The target was a bacterial PIN domain-containing protein: MYTLDTNAIIYYLNGDKDAVQFLNKILARPVTLYVSAMVEIELFSSKNVSQIELSNIEAILETTFNVPIDSRVARLAAKLRRDFNIKIPDSAIAATALLTNTTLITRNDKDFRKIPDLKLERI

The starting design was a 66-residue minibinder: SEEEKERRLELLEERAEEVLETYNAIMEELDEEDTEEAKELGAILFEMFLRAIADYRKERREIAAQ

Predicted structure:
Amino acid sequence: MYTLDTNAIIYYLNGDKDAVQFLNKILARPVTLYVSAMVEIELFSSKNVSQIELSNIEAILETTFNVPIDSRVARLAAKLRRDFNIKIPDSAIAATALLTNTTLITRNDKDFRKIPDLKLERI
Amino acid sequence: SEEEKERRLELLEERAEEVLETYNAIMEELDEEDTEEAKELGAILFEMFLRAIADYRKERREIAAQ
């Protein structure tokens, strides 16, 4: 089971070969995928998005379970931010992966590696 | 029944695997070309594949919830 970071989804939708190869195998299998509400904020914050790009964003999100940022997620994210100097978006995403006990799929794992209990898959 | 539910899930997984195999085969051929036509077809196929997979995973969730 996995949690998806924003950049993993962006690289996938842009046709990055490593991201496409990795995620297509997972998507065609009954593997549970989580997405933080923070990831949705970041994806839909993009300016000048084409209708095709919007359709692809919607399709990938339909493959996932949205995880709200409730008090448990928010308080764990705050702790990660304090302890490891992680920006708010990444701390919420990391907290989601920790609370679901899943591996976080990301392209940019530098800051996430600071978190000792977080399982990571760099694509 | 539980048996029918498992049969439906197995059929869905077989169809998803077939969709992925077909997509990979076509994209492998398109990757050999560096033309605007191949890029355009690749984008269309990607959108179709992603929609098909989203539909598969939605149906799987609905069956599992029964």

The site spanned helical target residues from Tyr12 to Ala28 and from Ile52 to Thr63, the Arg29 to Val31 loop, and Phe65 on a strand. The binder's second helix, including positions 46 to 61, supplied most contacts, while its first helix added Glu13 and Leu20.

All structures and binding outcomes here are computed predictions, and none comes from an experiment. Each round altered the baseline, meaning the best design so far, and its swaps were kept only if the prediction improved. Swapped residues always belong to the binder.

## Round 1: positions 49 and 54

Swapping Phe49 to Tyr and Ala54 to Ser made the modelled interface deteriorate sharply. Phe49 had rested against target Asn24, and Ala54 against target Ala59. The variant could not be placed reliably, so any cost of adding hydroxyls to these nonpolar side chains remained conjecture.

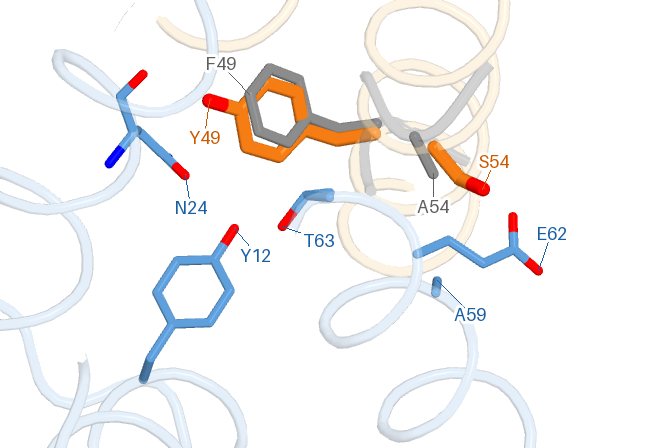
Phe49 to Tyr and Ala54 to Ser, overlaid on the earlier pose near Asn24 and Ala59, with old side chains gray, new ones orange and target residues blue. Dashes in these pictures mark polar contacts in a single prediction; a bond that most other predictions lack is treated as absent in the text.

## Round 2: position 57

With Arg57 changed to Trp, the design was predicted to bind far worse. The arginine had hydrogen-bonded to the target backbone at Leu27, Arg29, Val31 and Thr63. No dependable pose emerged, but a bulky, rigid indole may have fitted poorly beside this loop.

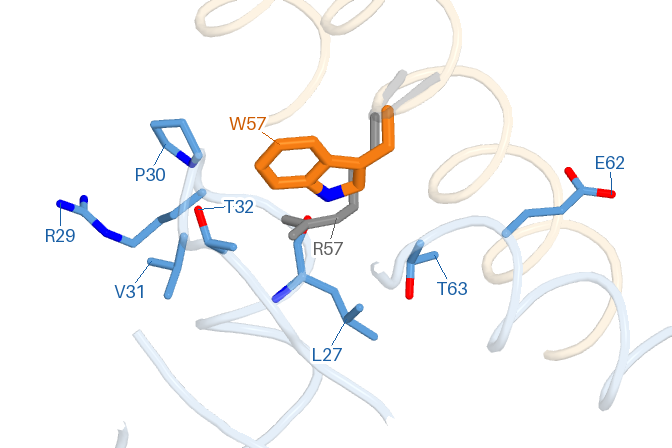
Arg57 to Trp, overlaid on the earlier pose near target Leu27, Arg29, Val31 and Thr63.

## Round 3: positions 47 and 57

Glu47 to Ser with Arg57 to His was computed to be favorable, and both entered the baseline. Glu47 had only grazed the target, whereas Ser47 hydrogen-bonded to its Asn56. His57 kept the backbone bond to target Leu27 and the contact with Thr63, giving up arginine's other bonds. The full arginine network was apparently dispensable, though neither swap could be credited alone.

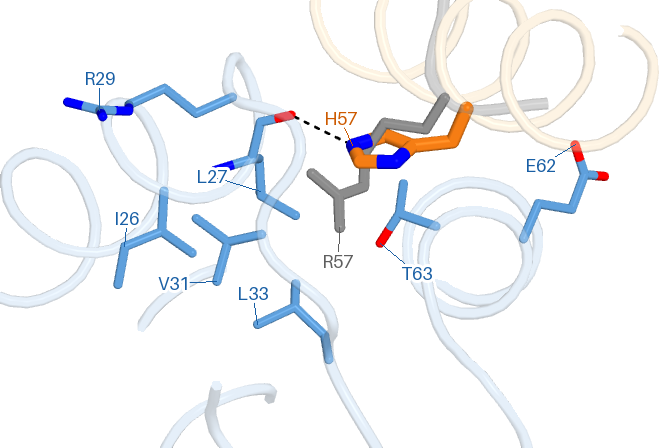
Arg57 to His near target Leu27 and Thr63.

## Round 4: positions 46 and 53

Phe46 to Thr and Ile53 to Arg were together expected to hurt badly. Phe46 had lain against target Tyr12 and Leu13, and Ile53 against Leu27 and Ala28. The variant's placement was uncertain, but shrinking one hydrophobic side chain and charging another plausibly undermined both patches.

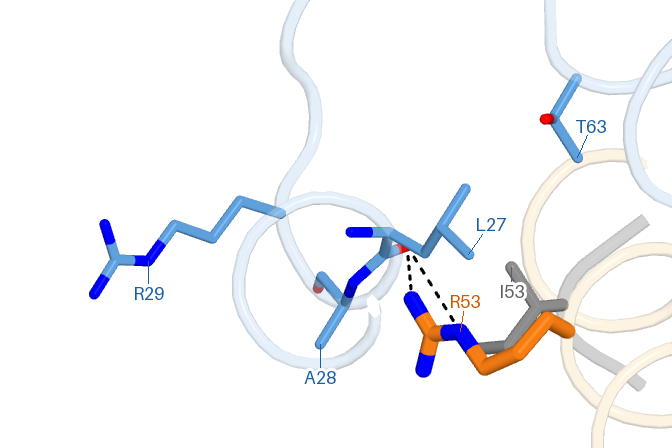
Ile53 to Arg near target Leu27 and Ala28.

## Round 5: position 46

Phe46 to Tyr, on its own, was computed to be strongly unfavorable. The ring still met target Tyr12 and Leu13 and gained a hydrogen bond to the Tyr12 backbone, while binder Ala54 lost contact with target Glu62. These changes hardly explained so large a drop, though burying a hydroxyl may have cost more than its bond repaid.

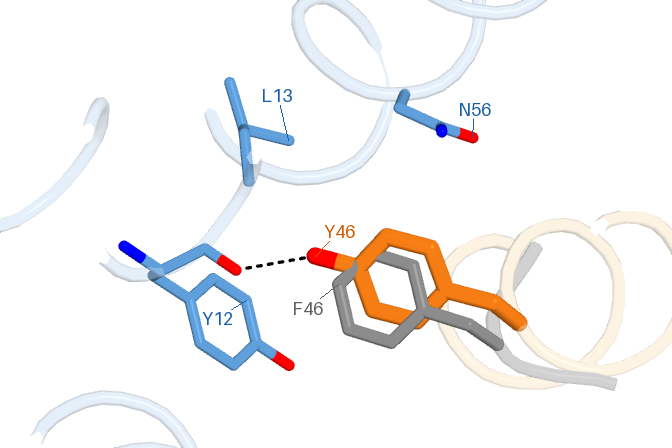
Phe46 to Tyr beside target Tyr12 and Leu13.

## Round 6: positions 47 and 60

After Ser47 to Pro and Arg60 to Ser, predicted binding was much worse. Pro47 lost the hydrogen bond to target Asn56, and Ser60 no longer reached target Pro30. Proline also lacks the backbone NH that a helix relies on, so it may have distorted the main binding helix.

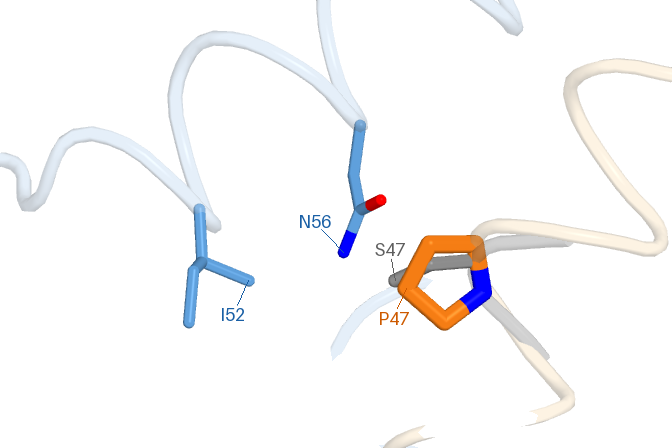
Ser47 to Pro near target Ile52 and Asn56.

## Round 7: positions 20 and 56

The swaps Leu20 to Ile and Tyr56 to Gln left a poorer modelled interface. Ile20 retained leucine's contacts with target Asn24 and Ala28, but Gln56 lost the ring's contact with target Arg29. That loss offered one explanation, and the lower helix preference of isoleucine another.

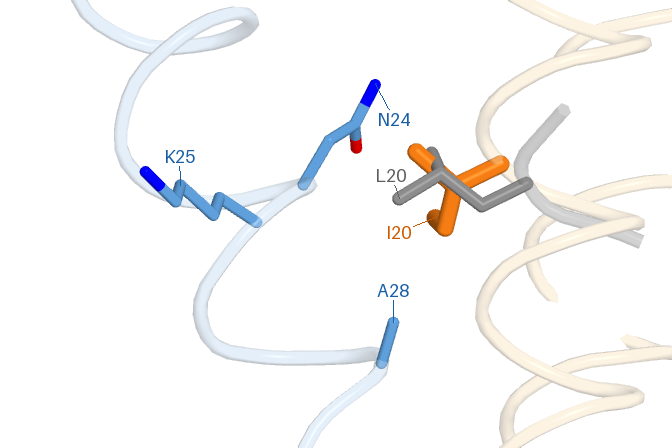
Leu20 to Ile beside target Asn24 and Ala28.

## Round 8: positions 46 and 54

Pairing Phe46 to Thr with Ala54 to Val was predicted to weaken binding greatly. Thr46 reached target Tyr12 but no longer Leu13, while Val54 kept alanine's neighbors, Ala59 and Glu62. Binder Arg61 also let go of target Glu62 and Phe65, and new contacts with Val20 and Ile60 apparently did not compensate.

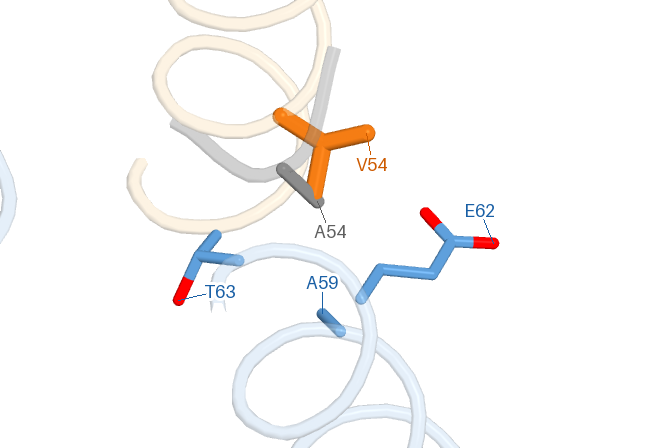
Ala54 to Val near target Ala59 and Glu62.

## Round 9: position 50

Leu50 to Ile was expected to hurt. Ile50 kept the contacts with target Tyr12 and Asn56 and added Ala59 and Ile60, so lost contacts could not account for the result. Branching next to the backbone may have suited this helical position less well than leucine's shape.

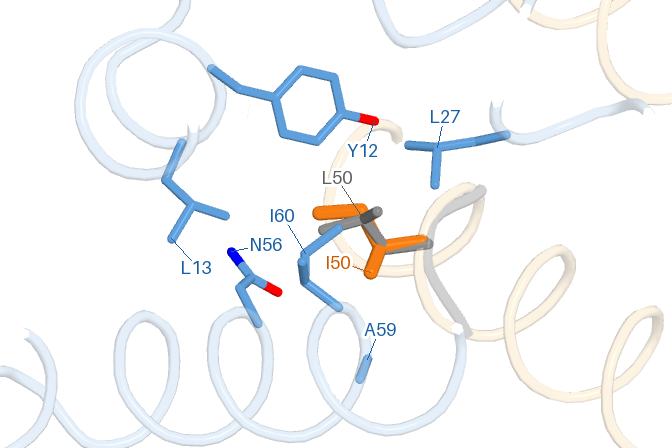
Leu50 to Ile among target Tyr12, Asn56, Ala59 and Ile60.

## Round 10: position 13

Glu13 to Asp improved the modelled interface and was carried forward. Both side chains lay against target Pro30, and the swap preserved the negative charge while removing a methylene. The gain belonged to this swap alone, but the contacts did not reveal why.

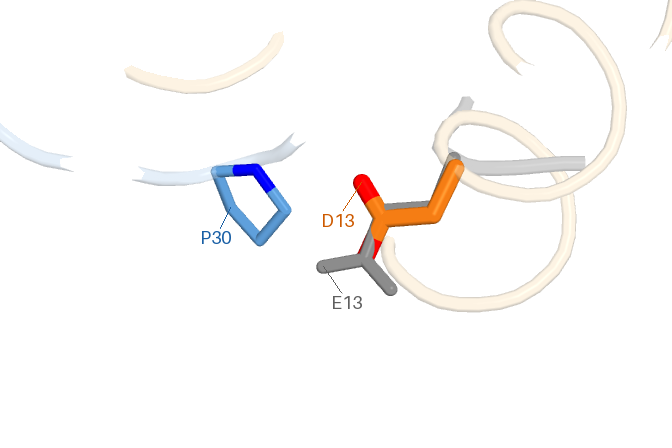
Glu13 to Asp beside target Pro30.

## Round 11: positions 23 and 46

A design carrying Tyr23 to Asn and Phe46 to Tyr was predicted to bind worse. Position 23, on the first helix, only brushed target Asn24 in either form. Tyr46 hydrogen-bonded to target Tyr12 and Asn24 but lost Leu13. As in round 5, new polar bonds did not seem to make tyrosine a substitute for phenylalanine.

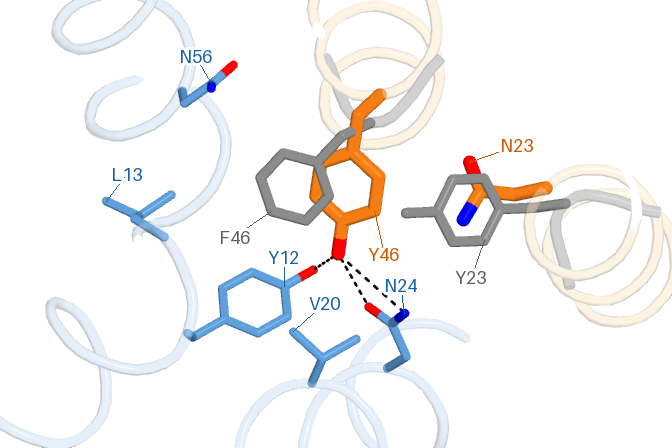
Phe46 to Tyr and Tyr23 to Asn near target Tyr12, Leu13 and Asn24.

## Round 12: positions 46 and 56

Phe46 to Thr alongside Tyr56 to Asp was computed to be highly unfavorable. Thr46 lost target Leu13 and scarcely reached Tyr12, Asp56 left target Arg29, and contacts with Pro30 and Phe65 were lost elsewhere. A new salt bridge from binder Asp31 to target Lys17 seemed a poor exchange for the missing aromatic rings.

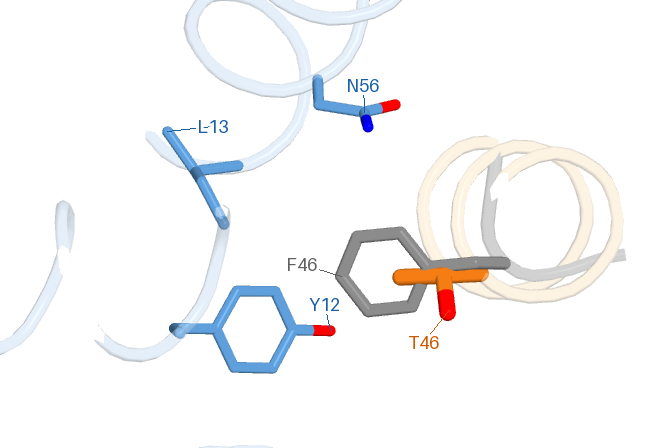
Phe46 to Thr near target Tyr12 and Leu13.

## Round 13: positions 47 and 54

With Ser47 to Tyr and Ala54 to Trp, the modelled interface deteriorated markedly. Tyr47 traded the hydrogen bond to target Asn56 for packing against it and Ile52. Where alanine had met only target Ala59, Trp54 also reached Tyr12, Leu27, Ile60 and Thr63. The broader contact may have reflected crowding, though the lost bond could also have mattered.

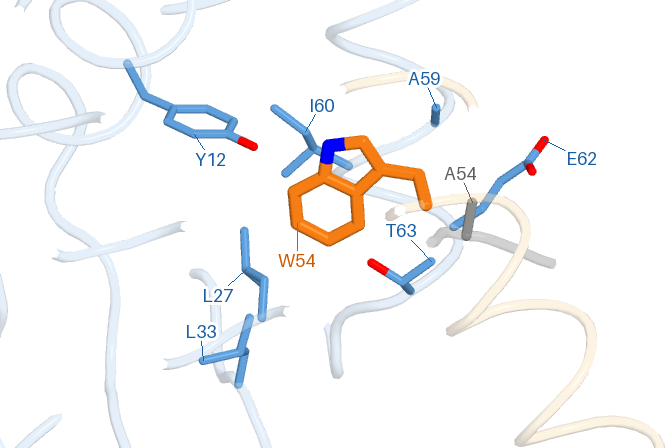
Ala54 to Trp among target Tyr12, Leu27, Ala59, Ile60 and Thr63.

## Round 14: positions 17 and 23

Glu17 to Trp and Tyr23 to Thr left predicted binding about the same, so the baseline stood. Trp17 spread over target Lys25, Ala28 and Arg29, a surface the glutamate had only skimmed, while Thr23 lost a faint contact with Asn24. Either both swaps mattered little or their effects cancelled.

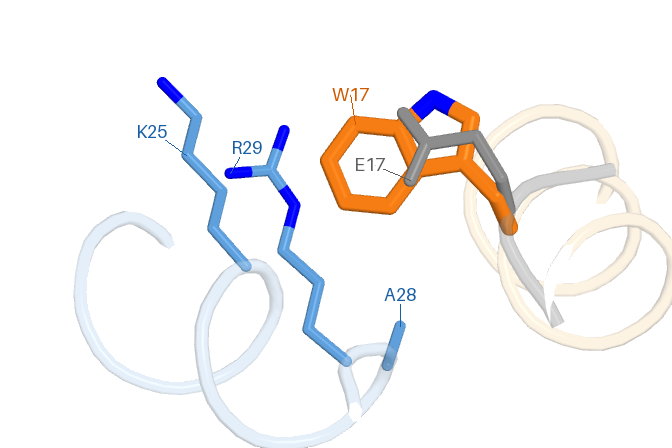
Glu17 to Trp beside target Lys25, Ala28 and Arg29.

## Round 15: positions 23 and 61

The combination of Tyr23 to His and Arg61 to Pro was expected to hurt. His23 stayed as marginal as the tyrosine. Pro61 gave up arginine's hydrogen bond to the target Glu62 backbone and its contact with Phe65, which made it the likelier cause, especially given proline's tendency to break helices.

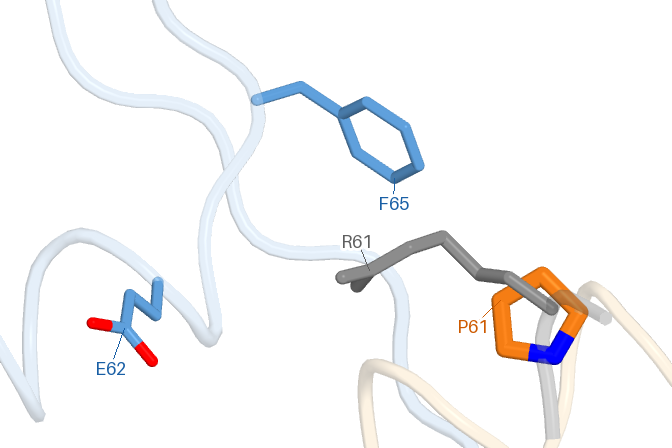
Arg61 to Pro near target Glu62 and Phe65.

## Round 16: positions 17 and 53

Glu17 to Gln and Ile53 to Met gave a design predicted to bind better, which became the baseline. Unlike glutamate, glutamine can donate a hydrogen bond, and Gln17 formed one with the target Ala28 backbone. Flexible Met53 kept the contacts with target Leu27 and Ala28, while binder Ala16 and Tyr56 also settled against Ala28. The pair seemed to improve the fit there, with each swap's share unknown.

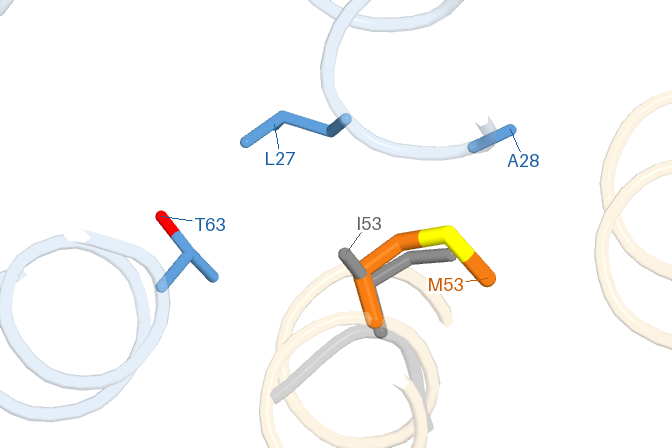
Ile53 to Met beside target Leu27 and Ala28.

## Round 17: positions 47 and 51

Changing Ser47 to Gln and Arg51 to Ala was computed to be unfavorable. The longer Gln47 lost the hydrogen bond to target Asn56, and Ala51 could not replace the salt bridge to target Glu62. Either polar loss could have contributed.

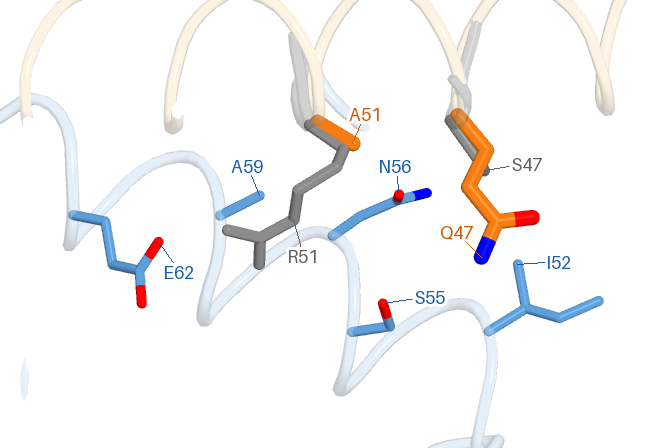
Ser47 to Gln and Arg51 to Ala near target Asn56 and Glu62.

## Round 18: positions 20 and 49

Leu20 to Gln with Phe49 to Met brought a steep fall in predicted binding. Gln20 still met target Asn24 and Ala28, though with a more polar side chain, and Met49 only grazed Asn24, where the ring had sat. Binder Asp55 also came close to target Glu62, possibly adding charge repulsion to weaker hydrophobic packing.

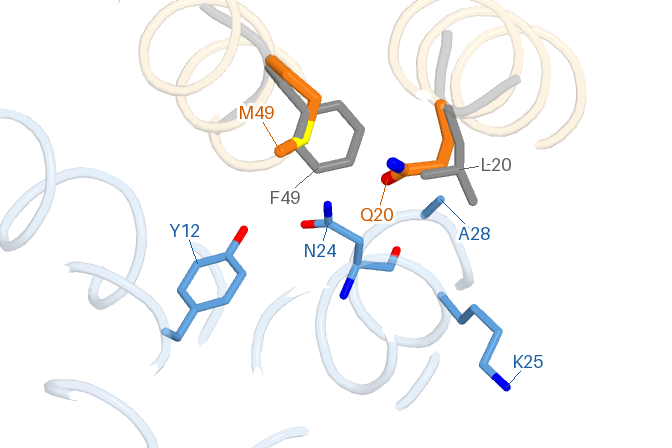
Leu20 to Gln and Phe49 to Met near target Asn24 and Ala28.

## Round 19: positions 46 and 60

Phe46 to Trp plus Arg60 to Gln was expected to hurt greatly. Trp46 kept target Tyr12 and Leu13 and added a hydrogen bond to Tyr12, while Gln60 still met target Pro30. The contacts left the drop unexplained, although a larger, partly polar ring at 46 echoed round 5.

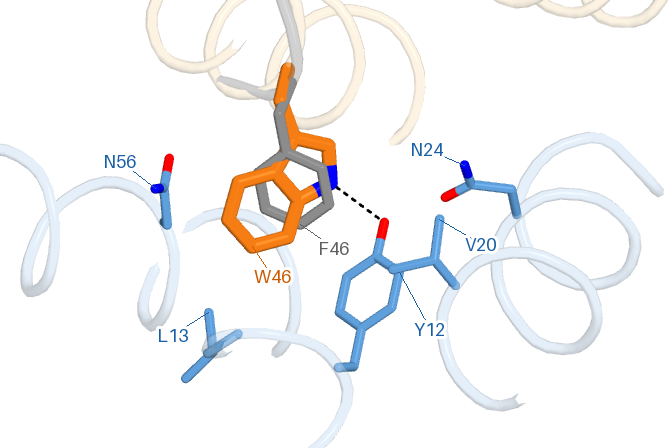
Phe46 to Trp beside target Tyr12 and Leu13.

## The final design

The best design came from round 16: SEEEKERRLELLDERAQEVLETYNAIMEELDEEDTEEAKELGAILFSMFLRAMADYHKERREIAAQ

It carried Glu13 to Asp, Glu17 to Gln, Glu47 to Ser, Ile53 to Met and Arg57 to His. It was predicted to bind far better than the start, with a confidently modelled interface.

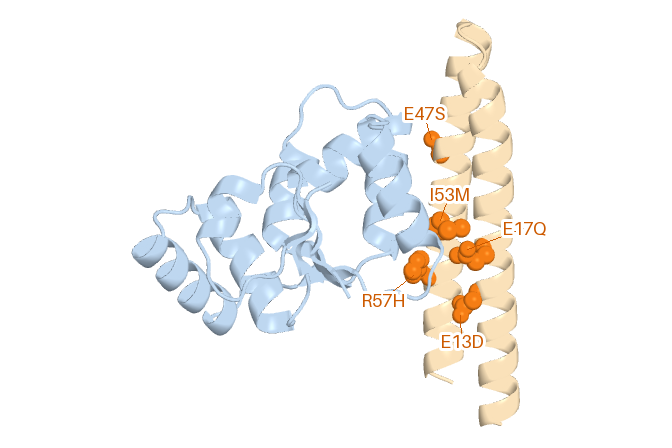
The final complex, with the target pale blue, the binder pale orange and side chains that differ from the start as orange spheres.

## What the target wants

The predictions favored a hydrophobic center on the binder: Phe46 against target Tyr12 and Leu13, Leu50 against Tyr12 and Ile60, Met53 against Leu27 and Ala28, and a small Ala54 against Ala59. Leu20 and Phe49 covered target Asn24, and Tyr56 lay against Ala28 and Arg29.

Around this center they favored hydrogen bonds from Ser47 to target Asn56, and from Gln17, His57 and Arg61 to the target backbone at Ala28, Leu27 and Glu62. Arg51 supplied a positive charge for target Glu62, while Asp13 and Arg60 flanked target Pro30.

Single swaps argued against Tyr at 46, Ile at 50 and Trp at 57. Paired swaps, less conclusively, argued against other replacements for Phe46, anything larger than Ala at 54, loss of the rings at 49 and 56, and proline in the second helix. Extra contacts alone were no assurance of better predicted binding.